# Fitting a helical minibinder to a HIT family protein

An exposed hydrophobic patch bordered by charges and loop backbone poses a double problem: a binder must cover the greasy surface while giving the surrounding polar groups partners in place of water. The target here, a HIT family protein from Aestuariimicrobium, presents such a site to an 80-residue minibinder. All structures are models, and every effect on binding is calculated, not measured.

Target sequence: MSMEGCIFCRIVKGDVPAREVFRDDTAVAFLDLSPKSPGHTLVVPTTHTENLTSEPAGLALMADAVTTVARTITDRLGASGVTAQINSGAAAGQEVFHLHVHLIPRYQPGQSPRGGPDEMLTQLLGS

Starting binder: SEEEEELEELREAYRRAMRENREEYERRRREEGESEELRREAKRKSNEIYFDYYIYMLALEYRENREKYSVESFLNKFLQ

Co-folded model of the target and the binder:
């Protein structure tokens, strides 16, 4: 599969803008375009691997990043929990074939932060 | 707002394009049988639909080239 047709590869390279929450040598995290809740974030490995069972084992490569971003969501958006979801394979609903973890914040009633994606990014970055 | 409506129209167009890609894959699987080539083609198309969806969302948000990246042009590219 061509990496030229992969938008997540372009985001990792810095060729396409994203609302980035985290970046290091292993992973890039950025806000989902169609968030299920305020702060819904995708974490992708910097190495292109297709899904959870592909080689190299992308989840292992970015495990620290996933934990760090989940903690940031909890601490800075006031989430009471975070759902971590991987859709591995088309049968599981995968639509972009570059491994990604959905981190979906969960809030108690009335605790959801207000605002759109720019406000969520500001809060997650601490500005 | 008008921007929120356009965003939702684009999201709906994206969902339709993805559904039709899956339905086309399933139709061809029934007619031709399952194969690695057929699976790869469906995945490539899925990546392509999402790629353009992302670019169209950026264009809408940055208010740039909006006639080039309209909901109508997205639909024309993937659903004709």
């Amino acid at each position: 599969m061509s990496m030229e047709g992969c938008i997540f590869c372009r985001i990792v390279k810095g060729d396409v803008p994203a609302r980035e929450v985290f970046r290091d040598d292993t992973a890039v995290a950025f806000l989902d375009l169609s968030p299920k809740s305020p702060g819904h974030t995708l974490v992708v490995p910097t190495t292109h691997t297709e899904n959870l069972t592909s080689e190299p084992a992308g989840l292992a490569l970015m495990a620290d990043a996933v934990t760090t971003v989940a903690r940031t969501i909890t601490d800075r958006l006031g989430a009471s929990g975070v759902t971590a979801q991987i859709n591995s394979g088309a049968a599981a609903g995968q639509e972009v074939f570059h491994l990604h973890v959905h981190l979906i914040p969960r809030y108690q009633p009335g605790q959801s932060p207000r605002g759109g994606p720019d406000e969520m990014l500001t809060q997650l970055l601490g500005s | 707002s008008e921007e929120e409506e356009e965003l939702e129209e684009l999201r709906e167009a994206y969902r339709r394009a993805m559904r039709e890609n899956r339905e086309e894959y399933e139709r061809r699987r029934r007619e031709e049988g399952e194969s690695e080539e057929l699976r790869r083609e469906a995945k490539r198309k899925s990546n392509e639909i999402y790629f353009d969806y992302y670019i169209y969302m950026l264009a809408l948000e940055y208010r740039e080239n909006r006639e080039k990246y309209s909901v109508e042009s997205f639909l024309n590219k993937f659903l004709q």

The binder's second helix lays Y50, F51 and Y54 around the target's I7. One end of this stretch meets the target's E50 and F97, and the other reaches its P17 and R19. The first helix contacts the target's L33, S34 and E95. Below, residues belong to the binder unless assigned to the target. Each round starts from the baseline, the best design so far.

## The second helix and its partners

Round 1 tries M18Q/F51E/Y53F, which is predicted to be roughly neutral. Q18, on the first helix, still rests against the target's E95. E51 gives up part of the old ring's packing but forms a salt bridge with the target's R10, while F53 trades a hydrogen bond to the target's S34 for contact with its L33. Gains and losses may cancel, and the baseline stays.

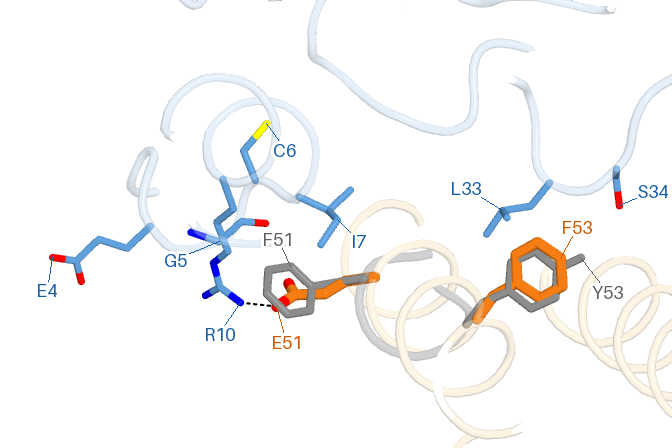
F51E and Y53F near the target's I7, R10, L33 and S34, with old side chains gray, new ones orange and target residues blue. Each close-up shows one of several predicted models, with close polar atoms joined by dashes; some don't hold up in repeat predictions, and the text doesn't count them.

In round 2, K43A/N47K/E61F sharply reduces predicted binding. No reliable pose emerges, so only the old contacts can guide us. K43 and E61 form salt bridges with the target's E50 and R19, and N47 hydrogen-bonds to the backbone of its F97. Removing polar anchors at both ends plausibly unsettles the helix.

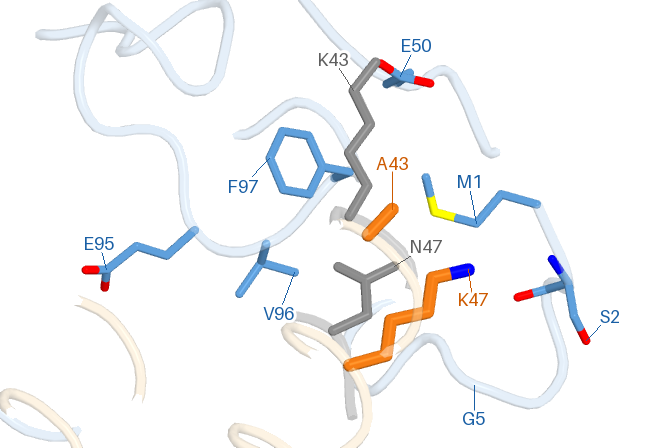
N47K and K43A, laid onto the baseline pose, near the target's E50 and F97.

Round 3, F51W/Y54H/L58P, is predicted to be strongly deleterious and leaves the docking uncertain. In the baseline, Y54 packs against the target's I7, I11, V16 and L33 and hydrogen-bonds to its P17 backbone. Histidine is shorter and more polar, tryptophan may crowd position 51, and proline tends to break helices.

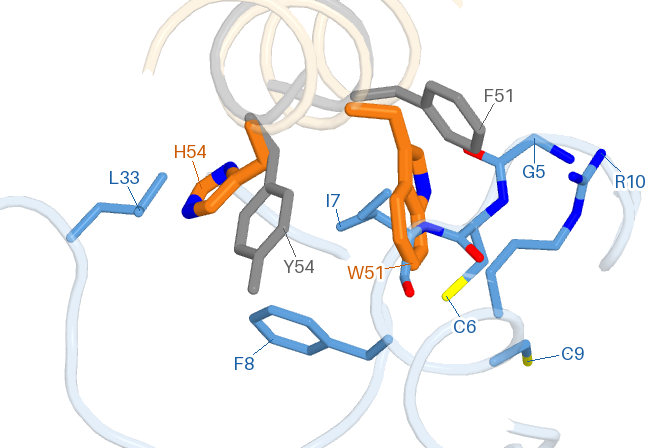
F51W and Y54H, superposed on the baseline pose, near the target's I7, R10 and L33.

With S46Y/Y53W/Y54L in round 4, computed binding falls steeply, with no convincing pose. Leucine is hydrophobic but cannot supply Y54's hydrogen bond. Tyrosine at 46 also puts a large ring where a small serine bonds to the backbone of the target's E95.

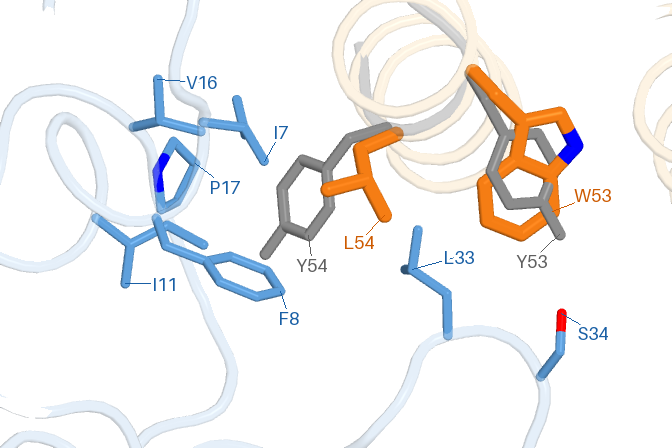
Y54L and Y53W, placed in the baseline pose, near the target's I7, P17, L33 and S34.

Round 5 brings F51Q/L58A/E61Q, and predicted binding is greatly reduced. The glutamines hydrogen-bond to the target's R10 and R19, but Q51 covers less surface than phenylalanine and Q61 lacks the charge for a salt bridge. A58 loses the target's P17. Although Y62 moves against P17 and R19 on the target, this apparently does not compensate.

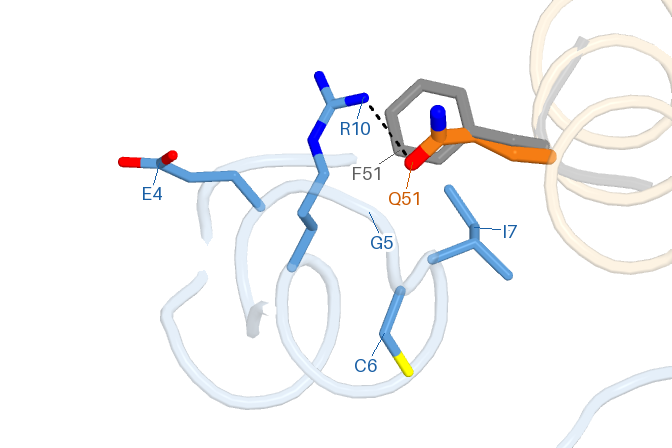
F51Q beside the target's G5, C6, I7 and R10.

## The target's L33 and the neighboring hydrophobic patch

Round 6, R11L/Y53L/L58Q, is predicted to be very harmful, and the binder has no dependable placement. Leucine cannot reproduce the hydrogen bonds from R11 to the target's L33 backbone and S34. Position 53 also loses its ring, and a polar amide replaces the leucine covering the target's P17.

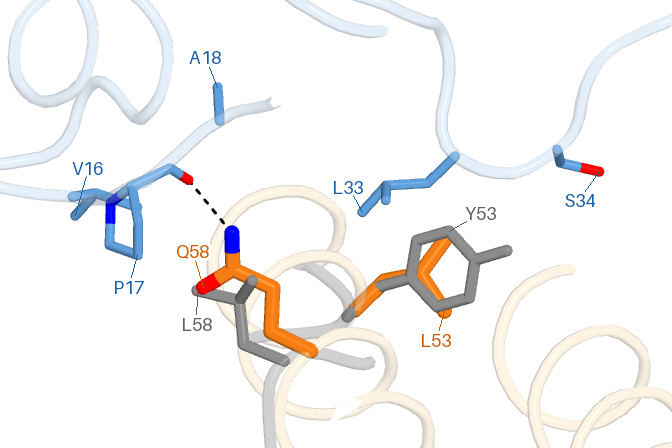
L58Q and Y53L near the target's P17, L33 and S34.

For Y14K/F51I/Y54W in round 7, computed binding drops far below the baseline, without a trustworthy pose. Tryptophan keeps position 54 aromatic but has a different shape and no hydroxyl. The rings that contact the target's E95 (Y14) and its G5, C6, I7 and R10 (F51) disappear too, so the cause is unresolved.

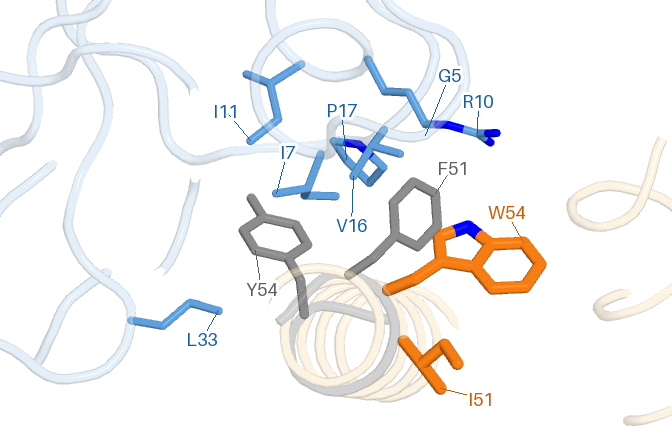
Y54W and F51I around the target's I7, R10, V16 and P17.

Round 8 introduces N47S/Y50I/Y54I, predicted to be severely deleterious. The pose is again uncertain. Y50 normally covers the target's I7, F8 and V96, and two branched isoleucines probably cannot fill the space of two tyrosines. Serine may also be too short for N47's backbone bond.

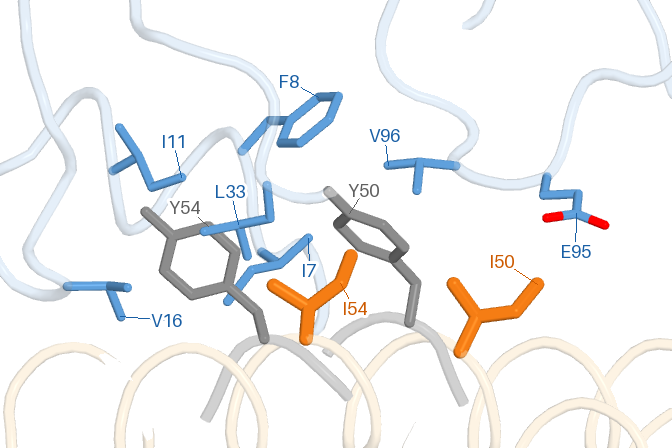
Y54I and Y50I near the target's I7, F8, L33 and V96.

## The edges of the site

In round 9, R11K/K43L/S46F lowers predicted binding heavily and yields no secure docking. Lysine preserves R11's charge but not its hydrogen-bonding geometry. Beside the target's F97, the greasier L43 and F46 can neither pair with its E50 nor donate a side-chain bond to its E95 backbone.

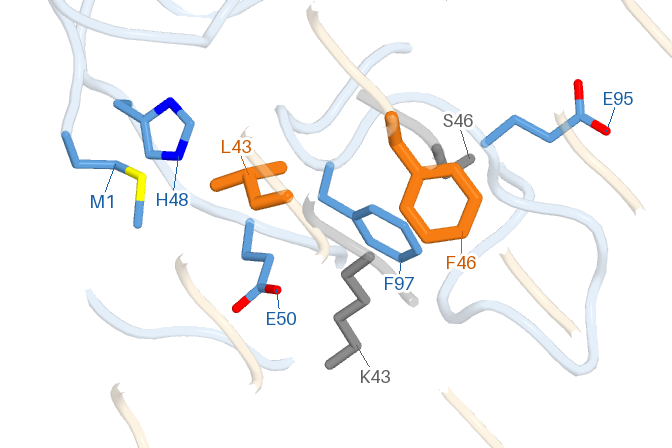
K43L and S46F near the target's E50, E95 and F97.

Round 10, R11Q/I55F/L58A, is predicted to do substantial harm, with the pose unresolved. I55 only grazes the target's I7 and V16, but that need not mean a ring fits there. Alanine meanwhile shortens the side chain covering the target's P17, as in round 5.

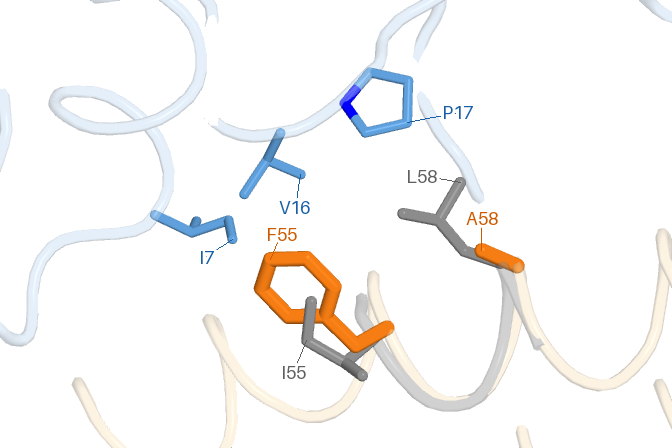
I55F and L58A, overlaid on the baseline pose, near the target's I7, V16 and P17.

After R11H/M57Q/E61V in round 11, predicted binding is essentially unchanged, and the baseline is kept. H11 makes no lasting contact, V61 only brushes the target's R19, and Q57 still lies against its L33. R15 gains a salt bridge to the target's E95 and I55 packs against its V16, perhaps offsetting the losses. Neither R11 nor E61 is therefore indispensable in the model.

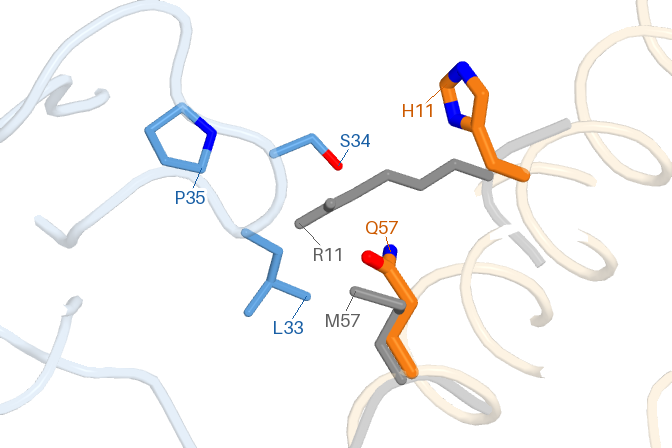
M57Q and R11H near the target's L33, S34 and P35.

## The aromatic face and its flanks

Round 12 tests Y50L/Y54R/I55L, and computed binding goes down dramatically. No pose is credible. Both central tyrosines are gone, and arginine would bring a charge among the target's I7, I11, V16 and L33, where burying it should be costly.

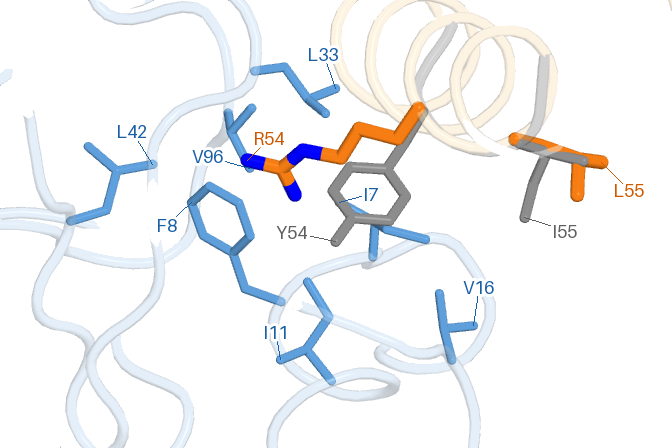
Y54R and I55L, set into the baseline pose, near the target's I7, I11, V16 and L33.

Round 13, R22L/Y53F/M57Y, is predicted to be beneficial and becomes the baseline. F53 exchanges the bond to the target's S34 for packing against its L33, which Y57 also contacts, as methionine did. Two rings may cover this leucine better. However, Y53F also appears in the neutral round 1, and position 22, though it has no steady target contact, could act through the fold, so no single change earns the credit.

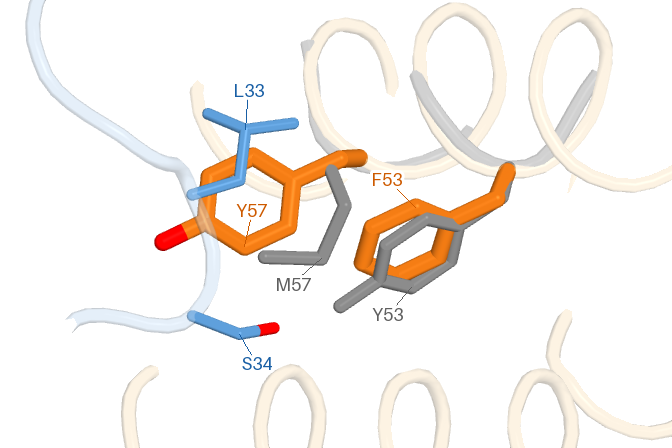
Y53F and M57Y beside the target's L33 and S34.

In round 14, Y14F/F51G/E61M reduces predicted binding. F14 loses the hydrogen bond to the target's E95, and M61 touches its R19 without a salt bridge. G51 hardly reaches the target's I7, and glycine also tends to destabilize helices. Closer packing of I55 on the target's I7 and V16 may soften the loss.

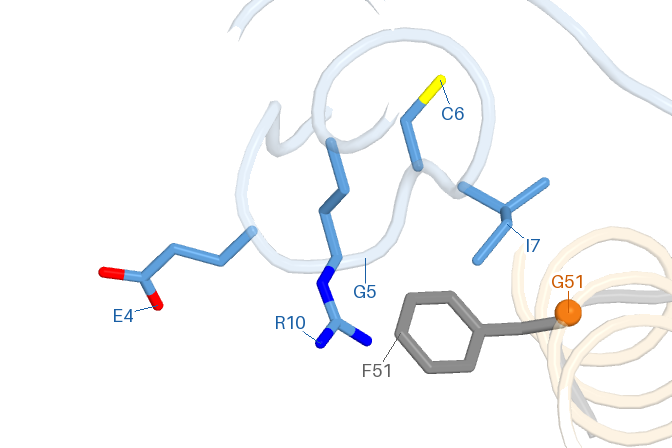
F51G near the target's G5, C6, I7 and R10.

## Around the target's E95 and F97

With K43L/R44M/F53L in round 15, predicted binding is much reduced and the placement is unreliable. R44 only skims the target's M1, so likelier causes are the lost salt bridge from K43 to the target's E50 and the missing ring beside its L33.

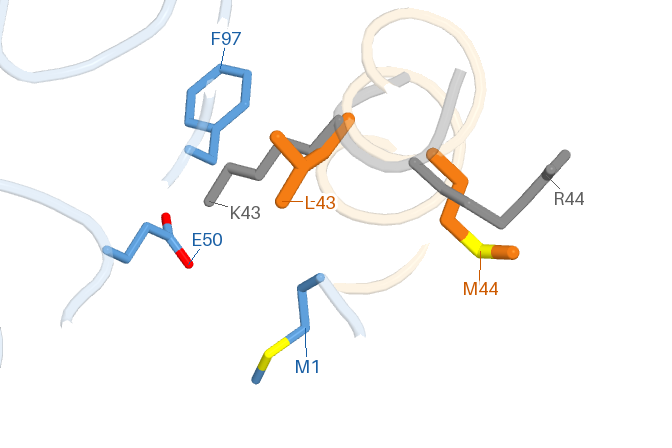
K43L and R44M, mapped onto the baseline pose, near the target's M1, E50 and F97.

Round 16 makes Y14M/E20R/R63G, and predicted binding is improved, so this becomes the baseline. The contacts do not explain why. M14 gives up tyrosine's bond to the target's E95 and only lightly touches that residue and its S34, while R11 loses its bond to the same serine. Position 20 in the first helix and position 63 in a loop make no steady target contact. An effect on the binder's own fold is possible.

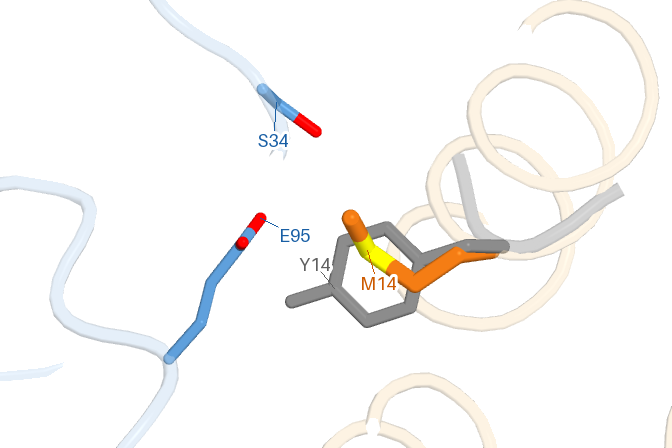
Y14M near the target's S34 and E95.

Round 17, M14Q/N47F/F53A, is predicted to be highly deleterious, with no well-defined pose. Phenylalanine cannot make N47's hydrogen bond to the target's F97 backbone, and alanine strips away the ring covering its L33. Either could matter more than the lightly engaged position 14.

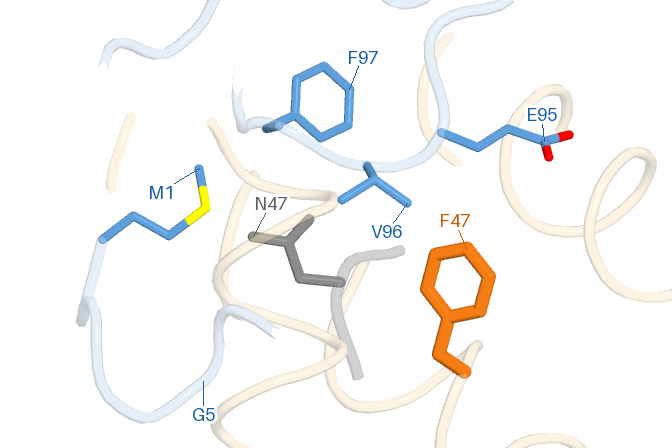
N47F, laid onto the baseline pose, near the target's V96 and F97.

## What this target wants from a binder

The best design is that of round 16, carrying Y14M/E20R/R22L/Y53F/M57Y/R63G. Its interface is confidently modelled, and its predicted binding is far better than at the start.

Final binder: SEEEEELEELREAMRRAMRRNLEEYERRRREEGESEELRREAKRKSNEIYFDFYIYYLALEYGENREKYSVESFLNKFLQ

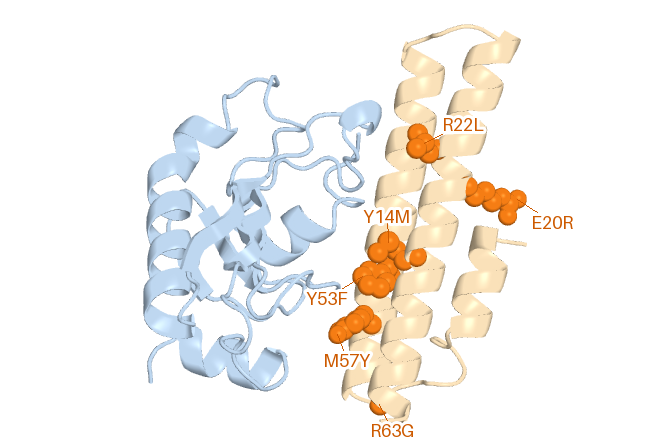
The final complex, with the target pale blue, the binder pale orange and side chains that differ from the start as orange spheres.

The predictions favor an aromatic center on the second helix, although all these lessons are inferred from changes made in groups. Y50 and Y54 cover the patch around the target's I7, with Y54 also bonding to its P17 backbone, and every variant replacing either fares far worse. F51 extends this cover, though glutamate paired with the target's R10 is tolerated in one combination. F53 and Y57 suit the target's L33, and L58 suits its P17.

Around the target's F97, the models favor precise polar partners: K43 for its E50, and a small S46 and an N47 amide for its loop backbone. R11 and E61 supply further polar contacts but can be lost together in one setting, and position 14 does not need its hydrogen bond. The changes to avoid are those that replace the central tyrosines, shrink positions 53 or 58, or swap the polar groups at 43, 46 and 47 for hydrophobic bulk.